The target is a bacterial peptidyl-prolyl cis-trans isomerase, with this sequence: MKVEPGKRVRIEYELKVQGGAVLESSESSGPIEYIHGGGKMLPSLEARMEGMEVDDERDGVIPPEEIYVDGVGLPTRVIPRAEFPDDPEVGKKFQAKEASGDEVTFEVIGVDDENVTVRLEGKGLEYKVKVLAVHDQRPPPPLPTSEGGSDDLVEDE

The starting design is a 74-residue minibinder: GDLEKAIRILKELAKSNKNEAYTFELKNGKRLTIEVFRLVGRIRINIFYDGILRGEFKSEEDAIKFLEKFLKKQ

Computed backbone of the complex, before any changes:
Amino acid sequence: MKVEPGKRVRIEYELKVQGGAVLESSESSGPIEYIHGGGKMLPSLEARMEGMEVDDERDGVIPPEEIYVDGVGLPTRVIPRAEFPDDPEVGKKFQAKEASGDEVTFEVIGVDDENVTVRLEGKGLEYKVKVLAVHDQRPPPPLPTSEGGSDDLVEDE
Amino acid sequence: GDLEKAIRILKELAKSNKNEAYTFELKNGKRLTIEVFRLVGRIRINIFYDGILRGEFKSEEDAIKFLEKFLKKQ
């Protein structure tokens, strides 16, 4: 049985910023279950899992344009206005070097008298995934009957 | 009112199957933006007021508590 839309899938996974820290991992919280194509997972990751079978493993990189659509989800920071050199305007982009020597591009997305909000250009995600189980959607569990075994309990309000 | 609208929008975004944001104008003329984002297991909710990030939350409940306090002051 293969990973495909409508299947209930259980996975182990790790998501890591390219060249950076682990963002999410099943190692700390255990495996997860989800409905494939159900909207609870990044679509570009689901696309990379399509057709996997139990015990299959995949890894790769998801480029930032497939993660941060319209900038939603990009790392965001608030910087005191006084630390900005000149005239921050919404929509302006700046480059700065981090202590690591890497250049980082950011965009001003908000300005008030006290603060500037900036949005960093996104980096890709390294992913690792292992499929533990694939099932048709589980039928609902039987309702626990009252000790009389009665749906008639809904009559009383 | 502004609070009831913000909570309704947050709940609609959190139920959606999309990573998206919604912006609307408050009675004071300022703009409130609610952004919902998820990768695999965790939701993240960001609240912007007139473009400035005011809070980042890991749950609807925490975001609602923030909105109740924040919009009361506005």

Every structure and outcome here is a computed prediction, and none has been measured.

The site spans several patches. The binder's loop around L39 and V40 meets a greasy surface including target Y13, L15, I32 and M41. Its second strand lies against target I67, Y68, V72 and G73, while its third and fourth strands reach target T76, V78 and the stretch from G110 to T117. Each round alters the working design, meaning the best one so far.

## Round 1: Positions 52 and 54

Problem: Binder I52 rests on target G110, V111, D112, N115 and V116, and binder R54 forms a salt bridge with D112. What do I52→K and R54→K do?

Solution: The variant underperforms badly in silico and is dropped. K52 only grazes target D112 and N115, K54 finds no lasting partner, and binder L53 loses its backbone hydrogen bond to target T117. Lysine probably fits less snugly than isoleucine, though the lost salt bridge may also matter.

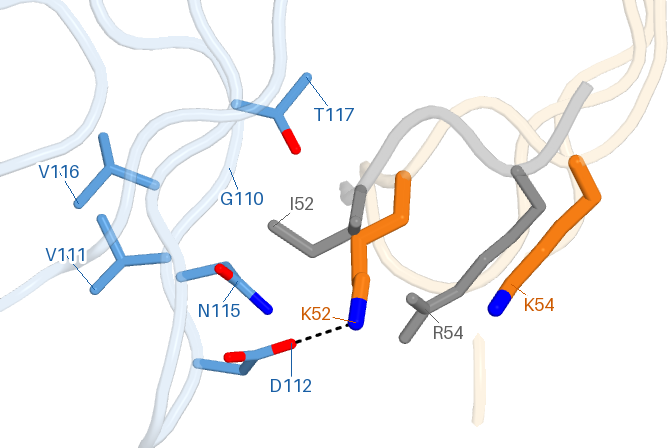
I52→K and R54→K near target G110–D112 and N115–T117, with old side chains gray, new ones orange and target residues blue. Each close-up shows one of several predicted models, with close polar atoms joined by dashes; the text follows the consensus of the predictions, so the two can differ.

## Round 2: Positions 19 and 40

Problem: Binder N19 brushes target L42 and V72, while binder V40 nestles among target Y13, L15, I32 and M41. How do N19→I and V40→F fare?

Solution: They underperform by a wide margin in silico, with no reliable placement of the binder. The ring may be too bulky for valine's niche, but either replacement could be responsible. Neither is kept.

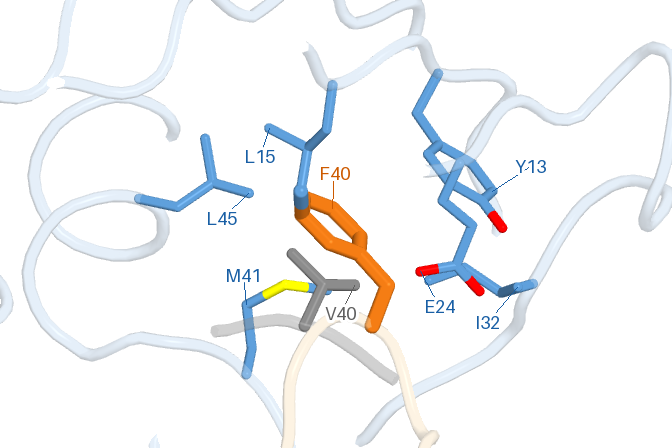
V40→F among target Y13, L15, I32 and M41.

## Round 3: Positions 42 and 50

Problem: Binder R42 hardly reaches target E24, and binder D50 has no stable contact. What follows from R42→W and D50→S?

Solution: The pair outperforms the working design in silico and is carried forward. W42 lies against target E24 and hydrogen-bonds to it. S50 has no steady partner, but binder F48 now reaches target I109, and the backbone of binder G51 bonds to target T117. Tryptophan's broad face plausibly helps, although serine may contribute by settling its own loop.

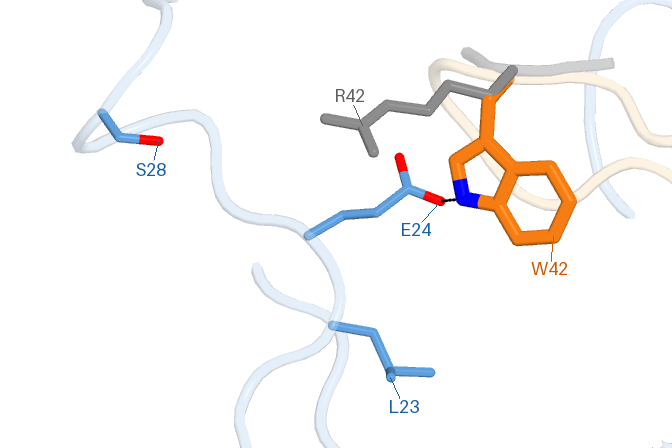
R42→W beside target L23, E24 and S28.

## Round 4: Positions 19 and 52

Problem: Binder N19 skims target L42, I67 and V72, and binder I52 sits on the patch around target V111 and V116. Do N19→L and I52→Y suit these places?

Solution: In silico the variant underperforms severely, and it is discarded. No dependable binding arrangement emerges. Tyrosine may crowd its patch, but a greasy residue at 19 was also present when this happened in round 2.

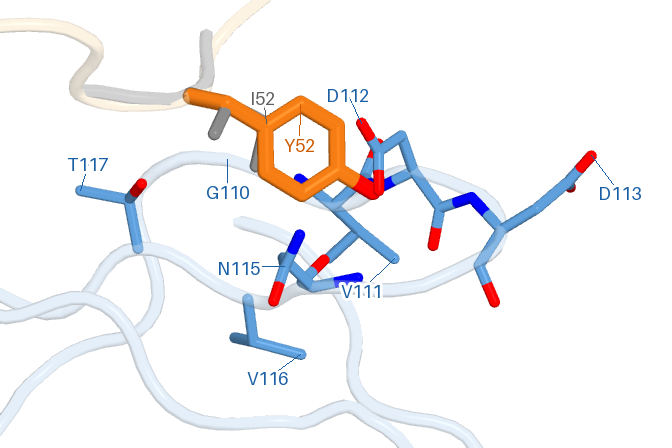
I52→Y, overlaid on the earlier design's pose, near target G110–D113 and N115–T117.

## Round 5: Position 56

Problem: Binder E56, on the fourth strand, makes no lasting contact with the target. What does reversing its charge with E56→R do?

Solution: The variant performs about the same in silico, so E56 stays. R56 hydrogen-bonds to the backbone of target T76, and binder N17 gains contacts, but the backbones of binder V40 and G41 lose their bonds to target E24. The gains and losses may simply cancel.

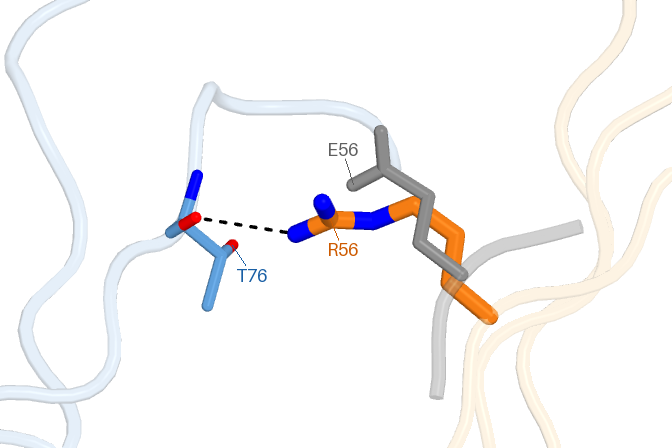
E56→R beside target T76.

## Round 6: Positions 41 and 44

Problem: Binder G41 bonds through its backbone to target E24. Binder R44 lies on target G73 and hydrogen-bonds to its backbone. What comes of G41→L and R44→K?

Solution: This variant outperforms in silico and becomes the working design. L41 keeps the E24 bond and adds contact with target I32, while K44 bonds to the backbones of both target G73 and L74. Lysine's compact charged tip may suit those carbonyl oxygens, and leucine adds greasy surface, but their shares cannot be separated.

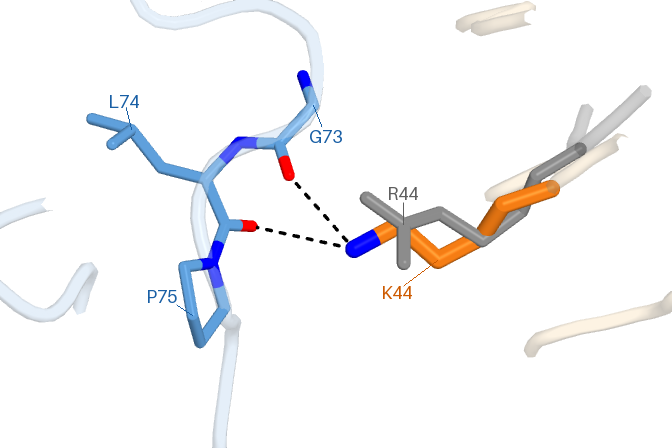
R44→K beside target G73, L74 and P75.

## Round 7: Positions 37 and 42

Problem: Binder F37 covers target I67, Y68, V72 and G73, and binder W42 leans on target E24. How does the design respond to F37→L and W42→K?

Solution: It underperforms heavily in silico, and both are set aside. L37 retains target Y68 and G73 but gives up I67 and V72. K42 still holds target E24 and adds a bond to the backbone of target L23, so the reduced coverage at 37 is the likelier cause.

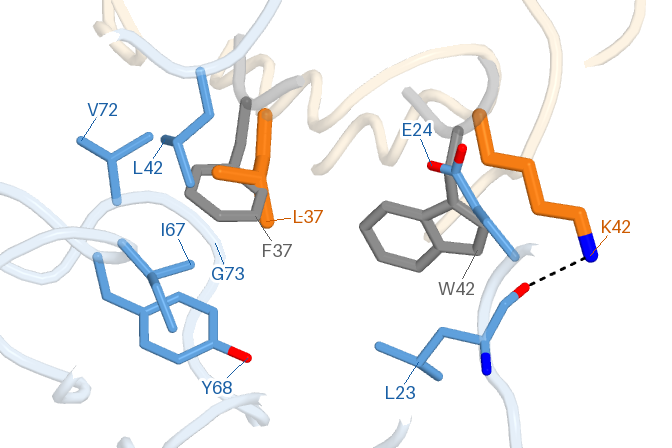
F37→L and W42→K with target L23, E24, I67, Y68, V72 and G73.

## Round 8: Positions 35 and 53

Problem: Binder E35 rests on target V72 and forms a salt bridge with target R119. Binder L53 presses on target T76 and V78. What is the effect of E35→R and L53→S?

Solution: The pair underperforms sharply in silico and is left behind. R35 makes only glancing contacts, and the salt bridge is gone. S53 keeps the backbone bond to target T117 but loses the side-chain packing. A positive charge near R119 and a smaller, polar residue at 53 could each be costly.

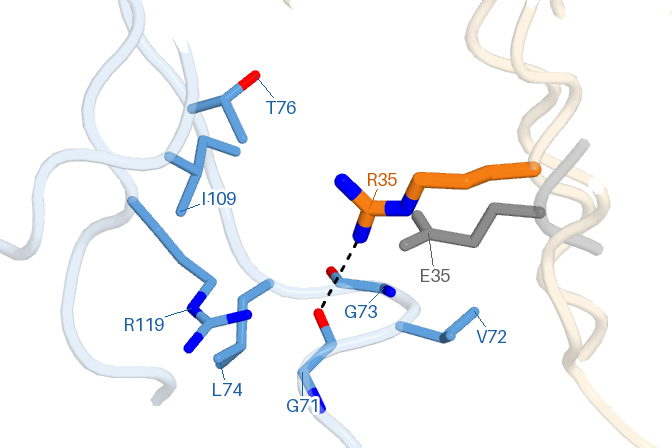
E35→R near target G71–L74 and R119.

## Round 9: Positions 37 and 52

Problem: Binder F37 spans the patch around target Y68, and binder I52 the one around target V111. Where do F37→H and I52→F lead?

Solution: The variant underperforms greatly in silico and is not adopted. H37 trades packing on target I67 for a hydrogen bond to its backbone, and F52 loses target N115 and V116. A polar ring at 37 and a flat ring at 52 may both match their surfaces less well.

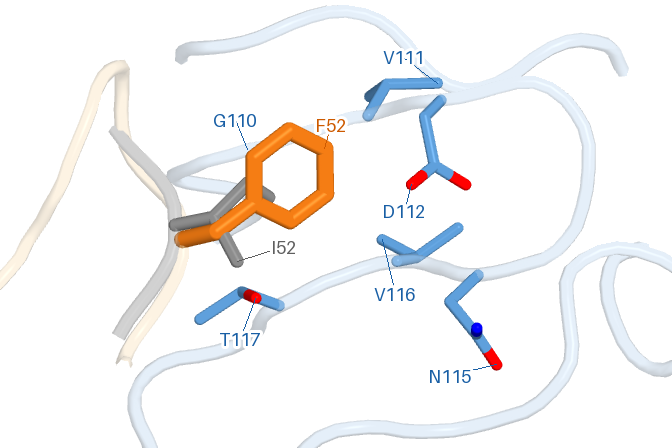
I52→F near target G110–D112 and N115–T117.

## Round 10: Position 36

Problem: Binder V36, on the second strand, scarcely touches target V72. What happens with V36→H?

Solution: It outperforms the working design in silico, and H36 is kept. Histidine makes the same faint contact with target V72, so the contacts do not explain the gain.

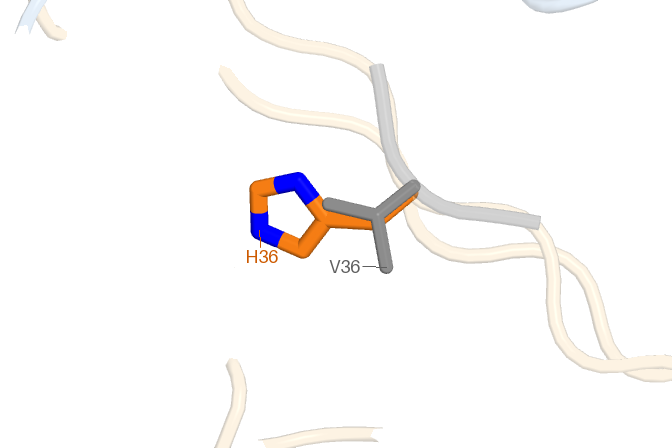
V36→H, with no target residue close enough to draw.

## Round 11: Positions 35 and 39

Problem: Binder E35 pairs with target R119. Binder L39 tucks against target L15, L23 and L125 and bonds backbone to backbone with target L42. What do E35→P and L39→F bring?

Solution: The variant underperforms drastically in silico, settles into no trustworthy pose, and is dropped. Proline removes the charge and a backbone hydrogen-bond donor from a strand, while phenylalanine may overfill leucine's space. Either could be enough.

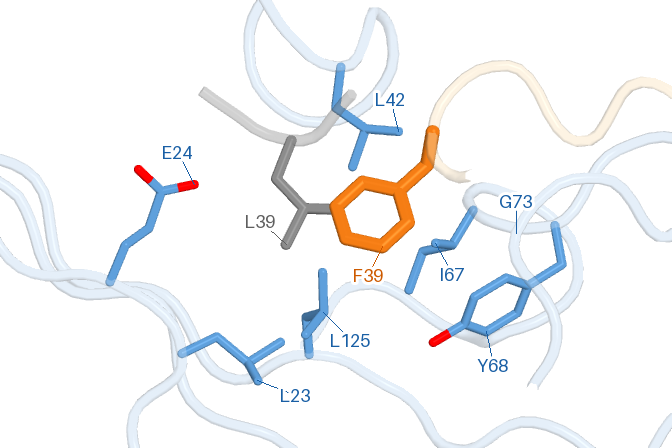
L39→F, overlaid on the earlier design's pose, near target L23, L42, Y68 and L125.

## Round 12: Position 37

Problem: Binder F37 still lies across target I67, Y68, V72 and G73. How does F37→M do on its own?

Solution: It plainly underperforms in silico, so F37 remains. Like leucine in round 7, methionine keeps only target Y68 and G73. This lone replacement suggests that being hydrophobic is not enough, and that the patch favors a broad, nonpolar ring.

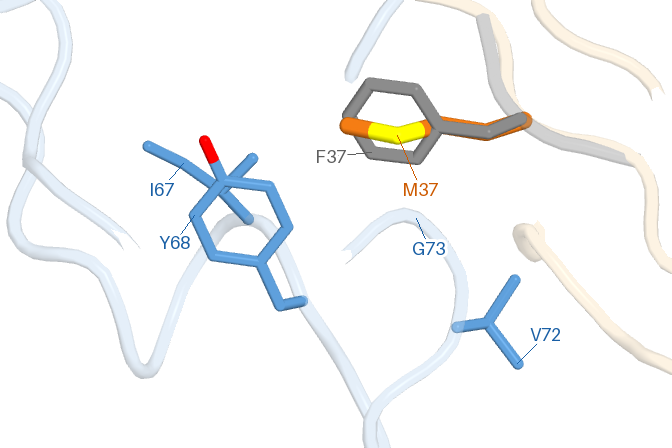
F37→M against target I67, Y68, V72 and G73.

## Round 13: Positions 19 and 46

Problem: Binder N19 lightly touches target L42, V69 and V72, and binder N46 grazes target T76. What results from N19→E and N46→I?

Solution: The pair underperforms markedly in silico and is discarded. E19 has no steady contact, I46 only brushes target L74, and binder K44 loses its bond to L74. These modest changes do not readily explain so large a drop.

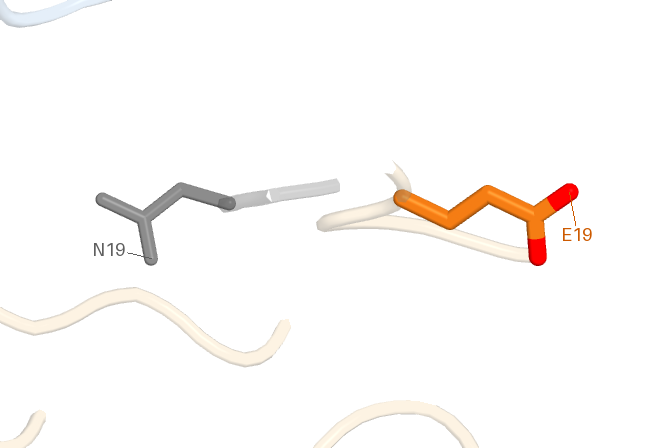
N19→E, with the old binder overlaid on the new pose and no target residue near enough to draw.

## Round 14: Positions 20 and 40

Problem: Binder E20 just reaches target V72. Binder V40 contacts target Y13, E24, I32 and M41. How do E20→K and V40→L compare?

Solution: They roughly match the working design in silico and are not carried forward. K20 remains peripheral. L40 keeps target Y13, I32, M41 and the backbone bond to E24, though binder L39 slips off target L15. The niche seems to tolerate a slightly larger aliphatic side chain.

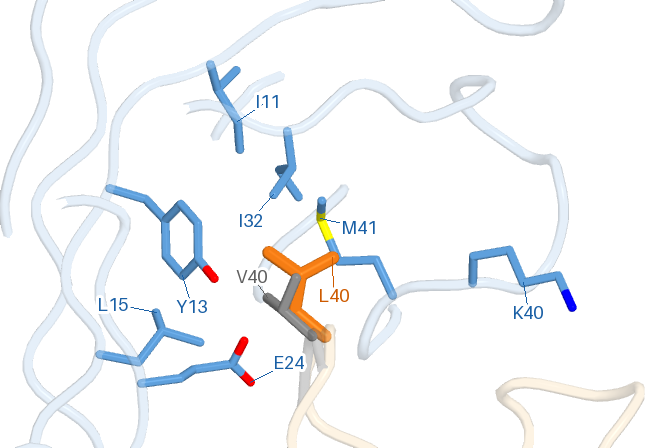
V40→L among target Y13, L15, I32 and M41.

## Round 15: Positions 40 and 44

Problem: Binder V40 occupies the niche by target Y13 and M41, and binder K44 bonds to the backbones of target G73 and L74. What about V40→Y with K44→T?

Solution: The variant underperforms by far in silico and is set aside. Y40 packs only on target I32, T44 has no stable contact, and binder L39 loses its backbone bond to target L42. The ring probably displaces the loop, and threonine may be too short to replace lysine.

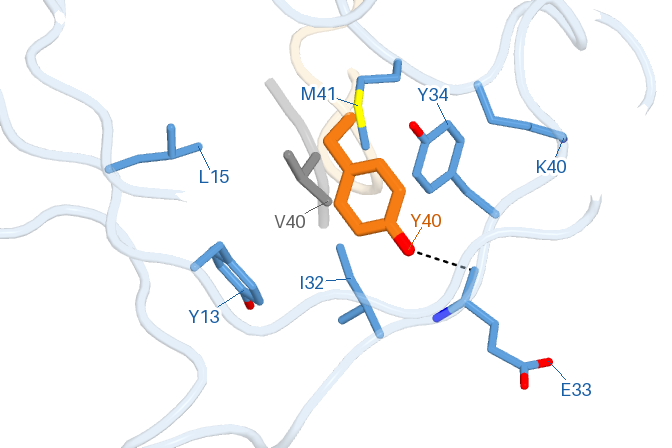
V40→Y near target Y13, I32, Y34 and M41.

## Round 16: Positions 40 and 52

Problem: Binder V40 sits by target Y13, I32 and M41, and binder I52 covers target G110–D112, N115 and V116. How do V40→I and I52→K turn out?

Solution: They underperform steeply in silico, and neither is kept. I40 holds valine's contacts and adds target L15 and L45. K52 forms a salt bridge with target D112 but leaves the rest of its patch, and binder G51 and L53 lose their backbone bonds to target T117. Together with round 1, this points to lysine at 52 as the likely cause.

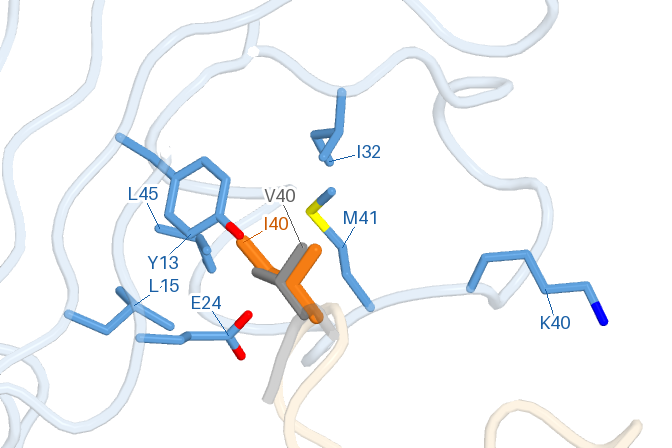
V40→I among target Y13, L15, I32, M41 and L45.

## What the target wants

The best design overall is the working design from round 10, carrying V36→H, G41→L, R42→W, R44→K and D50→S. It far outperforms the starting design in silico, and its interface is predicted with confidence.

Its sequence is: GDLEKAIRILKELAKSNKNEAYTFELKNGKRLTIEHFRLVLWIKINIFYSGILRGEFKSEEDAIKFLEKFLKKQ

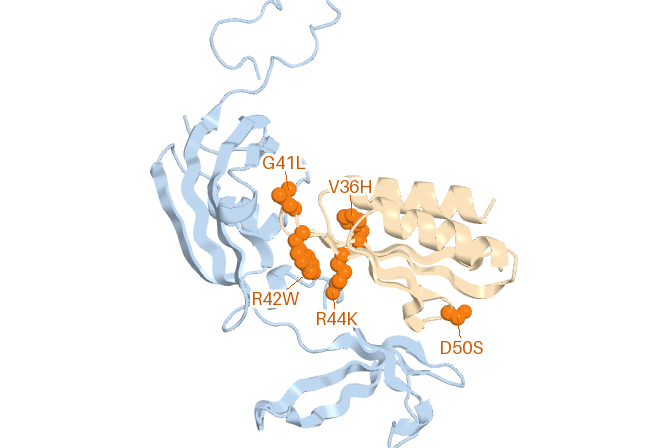
The final complex, with the target pale blue, the binder pale orange and side chains that differ from the start as orange spheres.

The predictions favor phenylalanine at binder position 37, spread over target I67, Y68, V72 and G73. In the following loop, they favor leucine at 39 and a modest aliphatic residue such as valine at 40, with backbone bonds from the loop to target E24 and L42. The favored design also has L41, W42 against target E24, and K44 reaching the backbones of target G73 and L74. Binder H36 helps for reasons that remain unclear.

Elsewhere, the predictions favor keeping binder E35 opposite target R119, F48 and L53 against target T76, and isoleucine at 52, flanked by backbone bonds to target T117.

They argue against replacing binder F37, against lysine at 52, and against rings at 39, 40 or 52. Variants that replace binder N19 or E35 also do poorly. Most of these cautions come from paired replacements, so they are less certain than the preference at 37. A new hydrogen bond or salt bridge does not appear to compensate for lost close packing.